The target is a carrier domain-containing protein from Actinomycetes.

Target sequence: MNTGSEETVQRRIREFLEDRIKTNIVVDKDLFASGLVNSMFAMELVVHLEQEFGIAIVGGDLKLDNFRTVERMTSLVCRLRDAPVTDHD

Starting nanobody, numbered sequentially along the chain: QVQLVESGGGMVQPGGSLRLSCAASGFTISSYDMSWVRRAPGKGPEWVSTVDGSGGSTSYADSVKGRFTISRDNAKNTLYLQMNSLKPEDTALYYCTALTSSDGSSFYGQEIYWGQGTQVTVSS

Co-folded model of the target and the binder:
């Protein structure tokens, strides 16, 4: 059911990163520990995810662990796309 | 209170130039990566440029490379964006943002759009 959607989200995130970093990205590789991504890229990455997937990443979701790997970003995006709309922001 | 106030927007013709400013208060920007983000009418946010806390590293969206220059003056607690060779597609509300610089281990700040932004309109 959601496996195809999750695979599509993962592919789109990986392709964005590969285009920006100019290297192949393994989806479970820690991007910050490896030095492929640094704090300078973090805002670009957050804005890209918001724009690409129509989501808002705010509050407690803005923690580094959510962006450490393509797999983690995929989980974040899928959760925020699938979350019930709250009655209050 | 933390505040970022953008200024310097306006109407210009294609090919024109503008310099945007973002004055920070309530914190010192020296420990922050500073960014410009823009929102065109009817569109989601678009990242434009980032400069690190020291000013030693900069990055730009492909759509603005060679035309825009980000800079910071930590002594004046102010971020700048020099925009040259402006095009109609640069029309947008421009916001500055601050995110705590880190050694790659954590985010300390949160992404927020500060103030009302400053409007840039490029039209003939």
């Amino acid at each position: 059911m959601n496996t195809g959607s999750e695979e599509t989200v993962q592919r789109r995130i990986r392709e964005f990163l590969e285009d920006r970093i100019k290297t192949n990205i393994v989806v479970d590789k820690d991007l910050f520990a490896s030095g492929l991504v640094n704090s300078m890229f973090a805002m670009e990455l957050v804005v890209h995810l918001e724009q690409e997937f129509g989501i808002a990443i705010v509050g407690g979701d803005l923690k580094l662990d959510n962006f450490r790997t393509v797999e983690r970003m995929t989980s974040l995006v899928c959760r925020l796309r699938d979350a019930p709309v709250t009655d209050h922001d | 209170q933390v505040q970022l106030v953008e200024s310097g927007g306006g109407m210009v013709q294609p090919g024109g130039s503008l310099r945007l400013s973002c004055a920070a208060s309530g914190f010192t920007i020296s420990s922050y990566d500073m960014s410009w983000v823009r929102r065109a009418p009817g569109k989601g946010p678009e990242w434009v440029s980032t400069v690190d806390g020291s000013g030693g590293s900069t990055s730009y969206a492909d759509s603005v490379k060679g035309r825009f220059t980000i800079s910071r003056d930590n002594a004046k607690n102010t971020l700048y964006l020099q925009m040259n060779s402006l095009k109609p597609e640069d029309t947008a509300l421009y916001y500055c943002t601050a995110l705590t610089s880190s050694d790659g281990s954590s985010f300390y700040g949160q992404e927020i759009y500060w103030g009302q932004g400053t409007q840039v309109t490029v039209s003939s």

All structures and binding effects described here are predicted, and none has been measured.

The first step is D33->N + F107->K, and predicted binding to the target is about unchanged. In CDR1, asparagine still hydrogen-bonds to target S39, as the aspartate does. In CDR3, F107 lies against target A42, K63 and L64, whereas the lysine finds no settled partner and the binder shifts. The lost contacts carry no evident net cost, and the starting design remains the current lead.

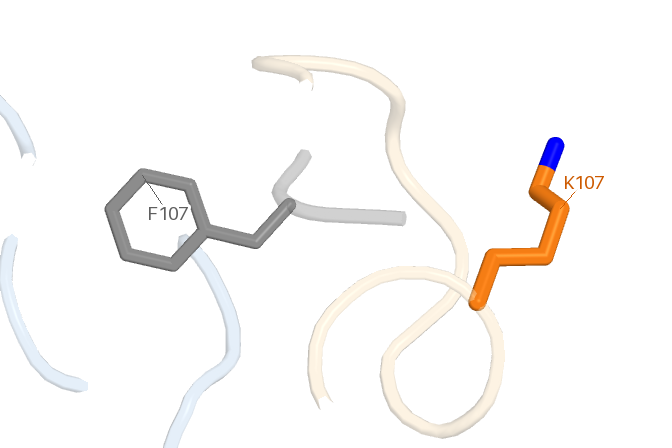
F107->K with the old binder laid onto the new pose, old side chain gray and new one orange; target residues, blue in close-ups, are too distant to appear here. Here and below, any dashes link polar atoms that lie close in one sampled model; the description keeps to bonds found in a majority of the models.

Carrying D33->T, the modelled complex appears more stable than the current lead. Threonine keeps the hydrogen bond to target S39 and trades the aspartate's bond to the backbone of target M40 for packing against that residue. A small, neutral side chain with both a hydroxyl and a methyl plausibly suits this serine and methionine pair. The substitution is carried forward.

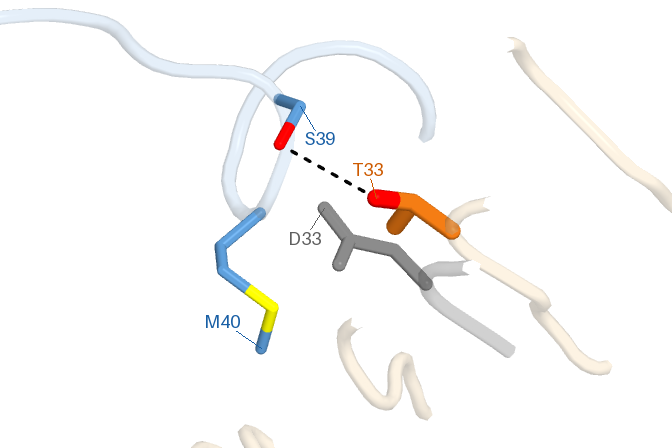
D33->T beside target S39 and M40.

In the F107->K variant, the binder's predicted hold is essentially unchanged. The ring's contacts with target L62, K63, L64 and F67 give way to a lysine that only grazes target D65 and R68. The binder resettles, bringing its T97 onto target M43 and its W114 onto target L62, which may compensate. The current lead keeps F107.

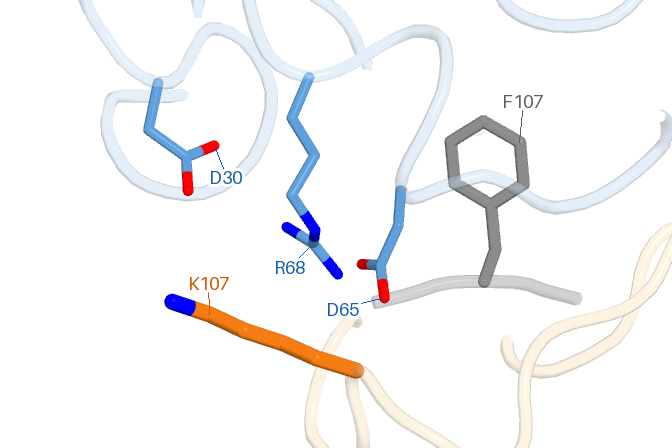
F107->K near target D30, D65 and R68, with the old binder laid onto the new pose.

Predicted binding after T33->L + S59->W is greatly reduced. The variant cannot be placed reliably on the target, so there are no new contacts to read. Leucine lacks the hydroxyl that T33 offers target S39, and tryptophan adds bulk in CDR2 where S59 just brushes target M40. Either could be responsible, and neither is kept.

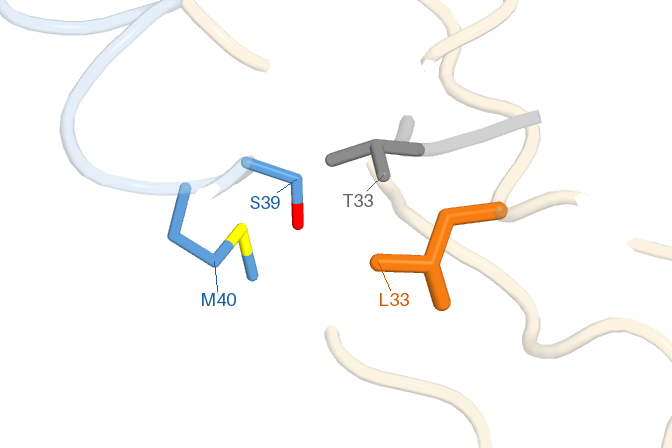
T33->L with target S39 and M40.

With G104->M + G109->D, the computed complex looks far more stable than the current lead. Both CDR3 glycines hardly reach the target. M104 now rests against target F32, N38, S39 and L64, while D109 only skims target K63. The pose shifts too, bringing binder S105 onto target A33 and letting binder Y108 hydrogen-bond to target D30. Added packing and a less flexible loop could both contribute, though the two substitutions cannot be separated. The pair is carried forward.

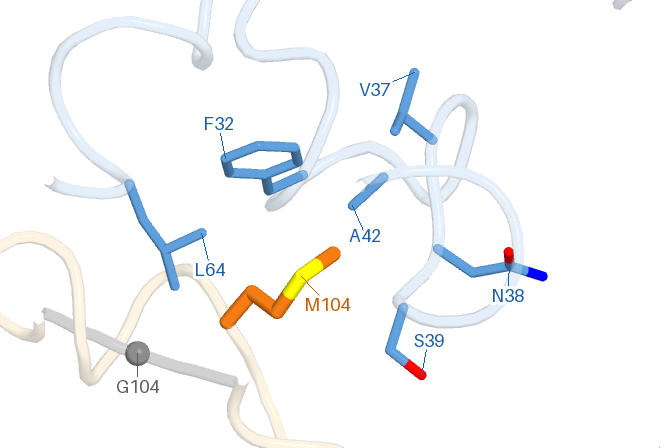
G104->M among target F32, N38, S39 and L64.

In the S35->R variant, the binder's hold is predicted to be much weaker. S35 in CDR1 sits directly against target M43, and with arginine there no dependable binding pose emerges. A long, charged side chain probably cannot fit where serine meets this hydrophobic residue. S35 stays.

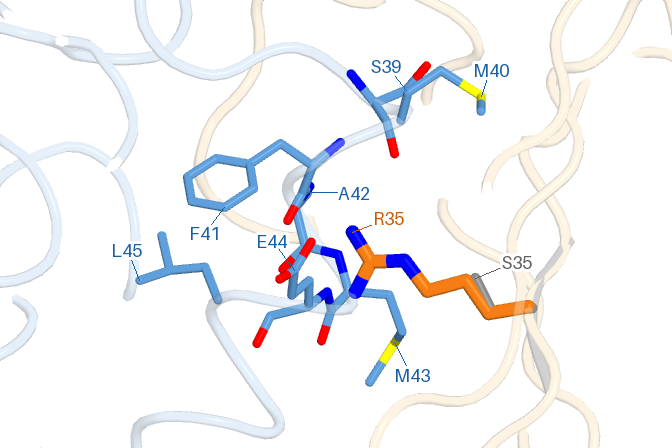
S35->R laid onto the earlier design's pose, with target M43 and its neighbours from S39 to L45.

Computed binding after L99->F + D109->P falls sharply. In CDR3, L99 spans target S39, A42 and M43, but phenylalanine retains only A42. Proline picks up target L62, while binder M104 loses target N38 and S39. The ring may fit poorly, or proline may bend the loop unfavorably. The pair is dropped.

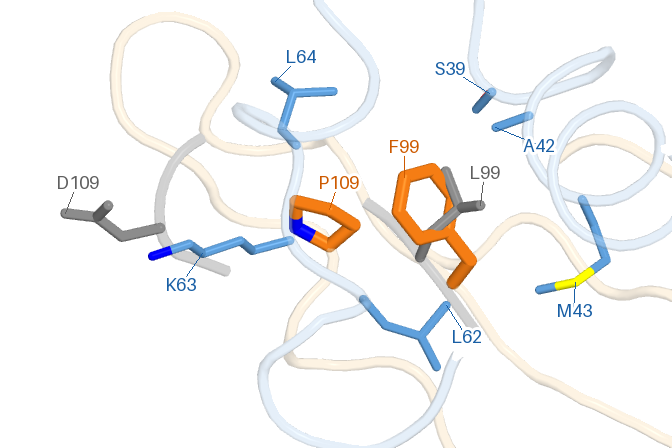
L99->F + D109->P with target S39, A42, M43, L62, K63 and L64.

Carrying T100->P + S102->Y, the modelled complex appears far more stable than the current lead. In CDR3, proline settles against target L64, which threonine scarcely reaches, and tyrosine covers target F32 and A33, where serine has no lasting contact. The loop rearranges around them: binder F107 gains target F32 as binder M104 leaves it, and binder L99 moves from target M43 to L64. The likely benefit is a stiffer loop that covers this hydrophobic patch better. Both substitutions join the current lead.

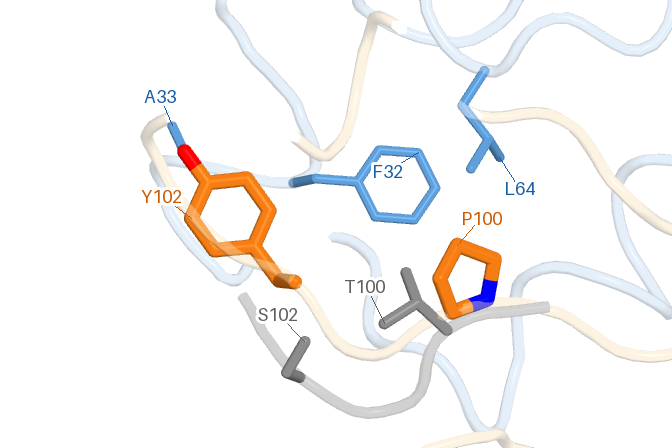
T100->P + S102->Y with target F32, A33 and L64.

In the Y108->M variant, the expected hold on the target is weaker. This CDR3 tyrosine hydrogen-bonds to target D30 and lies across D30, F32, L64, D65 and R68. Methionine preserves the backbone hydrogen bond with target D65 and the packing against D65 and R68, but loses the rest. That suggests the ring and its hydroxyl do work that a flexible hydrophobic chain cannot. Y108 is retained.

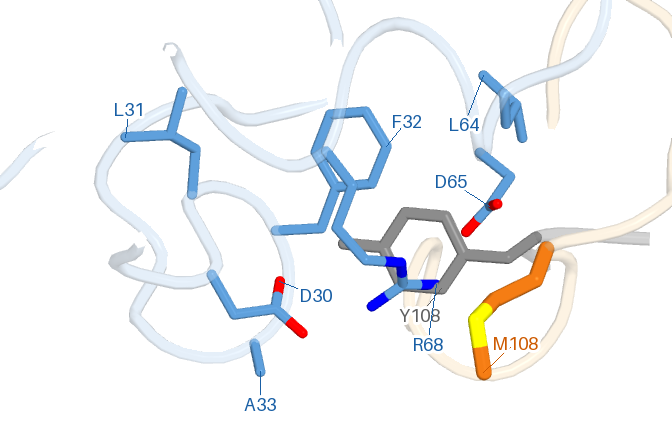
Y108->M among target D30, F32, L64, D65 and R68.

Binding after Y102->F + D109->W is predicted to be greatly reduced. F102 comes away from target F32 and A33, and the tryptophan makes only glancing contact with target L62 and K63. Binder L99 and P100 both lose target L64, so the disturbance seems to run through CDR3. Neither substitution is taken up.

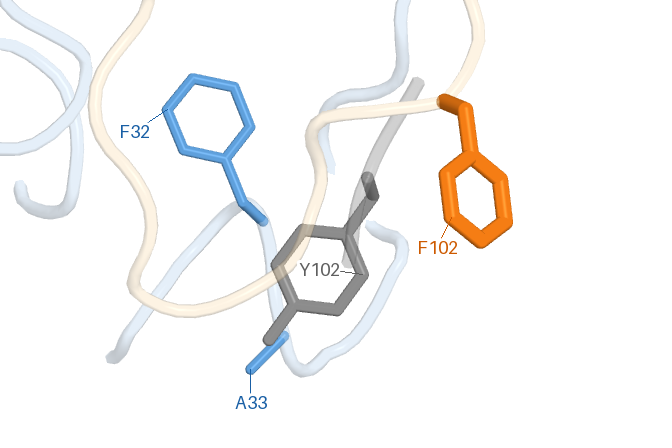
Y102->F with target F32 and A33.

With T97->I + D109->Y, the computed complex looks much less stable than the current lead. Isoleucine at the base of CDR3 meets target M43 just as threonine does, and tyrosine gains target D65. However, binder T33 loses its hydrogen bond to target S39. Removing the negative charge near target K63 may also matter, although D109 makes little direct contact. The current lead stands.

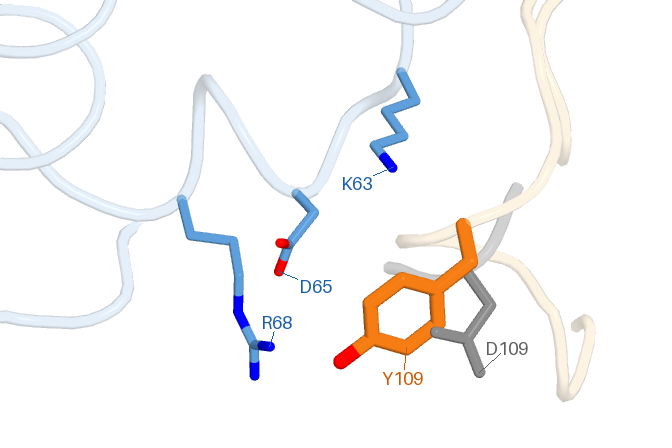
D109->Y near target K63, D65 and R68.

In the T33->D + Y108->K variant, the predicted hold is far weaker. Aspartate restores the starting arrangement at target S39 and M40, already the less favored one. Lysine keeps only packing against target D65, giving up the tyrosine's hydrogen bonds and broad coverage. Both changes probably cost something, and both are discarded.

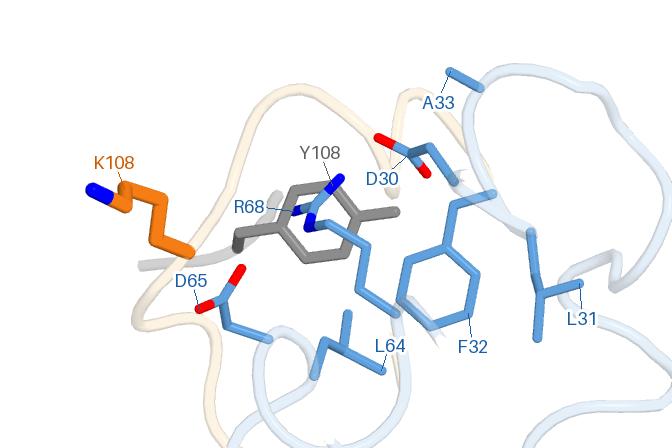
Y108->K among target D30, F32, L64, D65 and R68.

Modelled binding after Q110->V is reduced. Valine keeps this CDR3 position's backbone hydrogen bond with target L64 and even adds packing there, so the local contacts do not explain the result. Elsewhere, binder L99 loses target L64 and binder V37 loses target M43, hinting that the branched side chain unsettles the wider fit. Q110 stays.

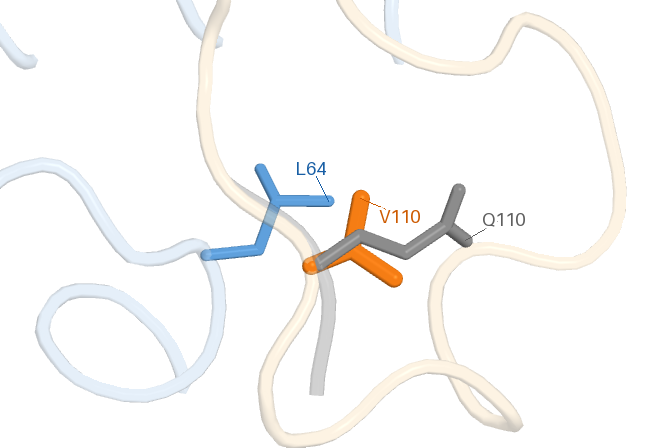
Q110->V beside target L64.

Carrying T50->K, the complex is predicted to be much less stable than the current lead. T50 in CDR2 simply rests against target M40. Lysine adds a hydrogen bond to that residue's backbone and a salt bridge with target E44, but binder S35, S57 and I112 lose target M43, M40 and V46, respectively. Making room for a long side chain and partly burying its charge probably costs more than the new bonds return. T50 is kept.

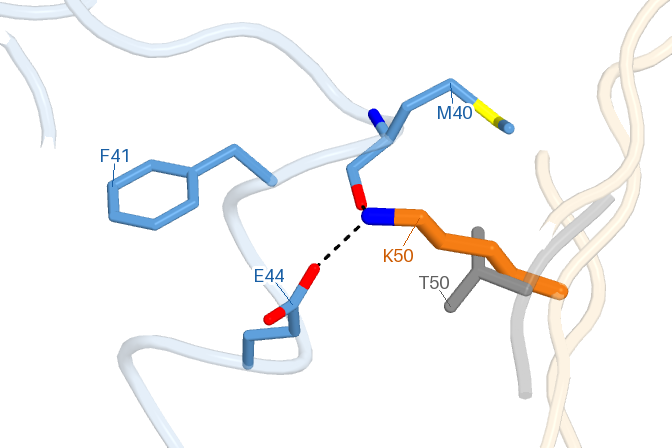
T50->K with target M40, F41 and E44.

In the S59->L variant, the computed hold is about the same. Leucine reaches target M40 more fully than serine does, but its CDR2 neighbour S57 loses that contact, which looks like an even exchange. A new salt bridge between binder R39 and target E50 brings no evident net gain. The substitution is not carried forward.

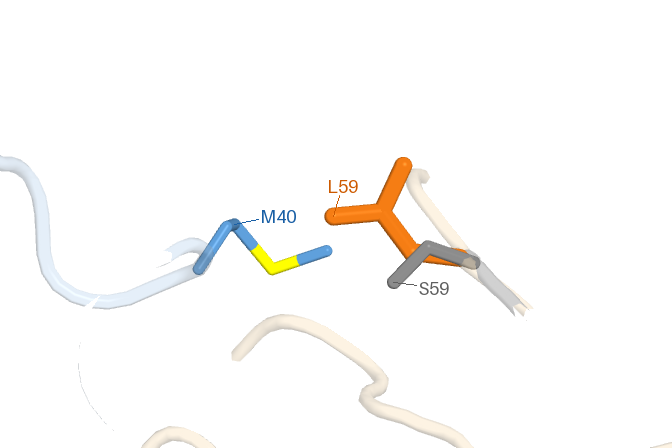
S59->L beside target M40.

Predicted binding after Y102->F alone is essentially unchanged. Phenylalanine covers target F32 and A33 as tyrosine does, so the hydroxyl seems dispensable. The large loss with Y102->F + D109->W therefore points to the tryptophan, alone or in combination. The current lead keeps Y102.

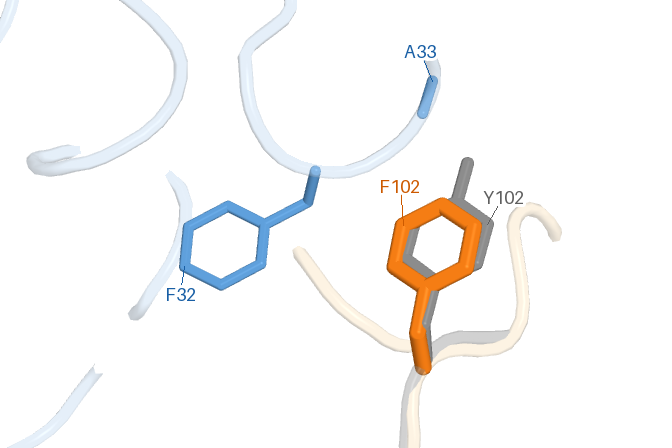
Y102->F alongside target F32 and A33.

With S35->T + P100->A, the modelled complex appears far less stable than the current lead. Threonine still meets target M43, but alanine lacks the proline's contact with target L64, and binder Y102 slips off target F32. Losing proline may loosen CDR3, and the extra methyl at binder position 35 may crowd a tight site. The pair is set aside.

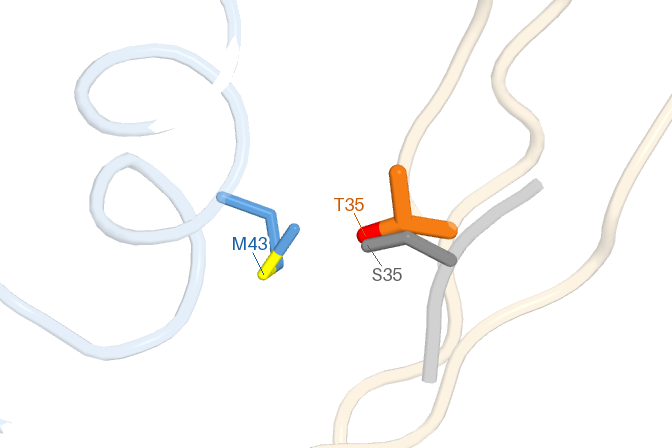
S35->T beside target M43.

In the T50->V + Y108->D variant, the expected hold is much weaker. Valine maintains contact with target M40, though binder D52 and S57 lose theirs. Aspartate forms a salt bridge with target R68 but sits close to the like charge of target D65 and gives up the ring's packing. That fits the other losses on replacing Y108, although valine may share the blame. Neither is kept.

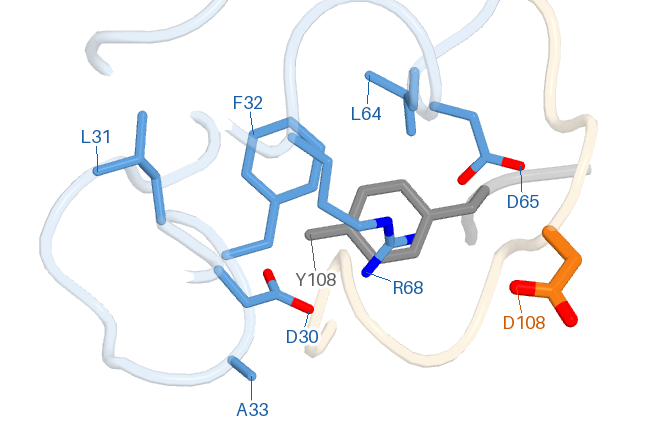
Y108->D among target D30, F32, L64, D65 and R68.

Computed binding after T58->M + Q110->V is greatly reduced. Position 58 in CDR2 stays at the fringe of target M40 with either side chain. Valine again adds contact with target L64 while binder L99 loses it, and binder Y102 leaves target F32. Q110->V is unfavorable alone, but the contacts do not clearly account for the larger drop here. The current lead stands.

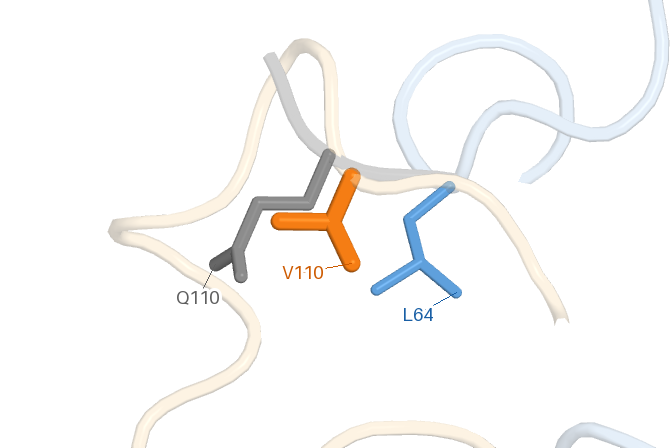
Q110->V next to target L64.

The best design of the series carries D33->T + T100->P + S102->Y + G104->M + G109->D. It is predicted to bind far better than the starting nanobody, and its interface is modelled with confidence.

Final sequence: QVQLVESGGGMVQPGGSLRLSCAASGFTISSYTMSWVRRAPGKGPEWVSTVDGSGGSTSYADSVKGRFTISRDNAKNTLYLQMNSLKPEDTALYYCTALPSYDMSSFYDQEIYWGQGTQVTVSS

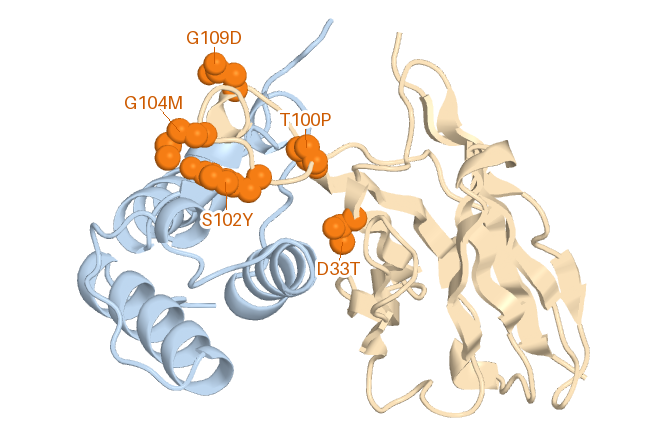
The whole final complex, with the target pale blue, the binder pale orange and side chains that differ from the start as orange spheres.

The predictions favor a binder that meets the target's S39 to V47 stretch with compact side chains. Binder T33 supplies a neutral hydrogen-bonding group for target S39, binder S35 and T97 fit against target M43, and binder T50, D52 and S57 surround target M40. The hydrophobic framework residues V37, P45, W47 and W114 cover the target helix.

In CDR3, they favor a constrained, largely hydrophobic surface over target F32, A33 and L64, with leucine at 99, proline at 100 and an aromatic ring at 102. Tyrosine is preferred at 108, where it combines broad packing with a hydrogen bond to target D30. The backbones of binder Y108, Q110 and I112 pair with target D65, L64 and L62. Binder M104 and D109 are favored as a pair despite little direct contact in the final model, and every variant replacing D109 fares much worse, though always alongside another substitution.

The predictions argue against long, charged side chains at binder positions 35 and 50, aspartate at 33, valine at 110 and loss of the ring at 108. On this target, an added salt bridge or local contact is no assurance of better predicted binding when the surrounding packing gives way.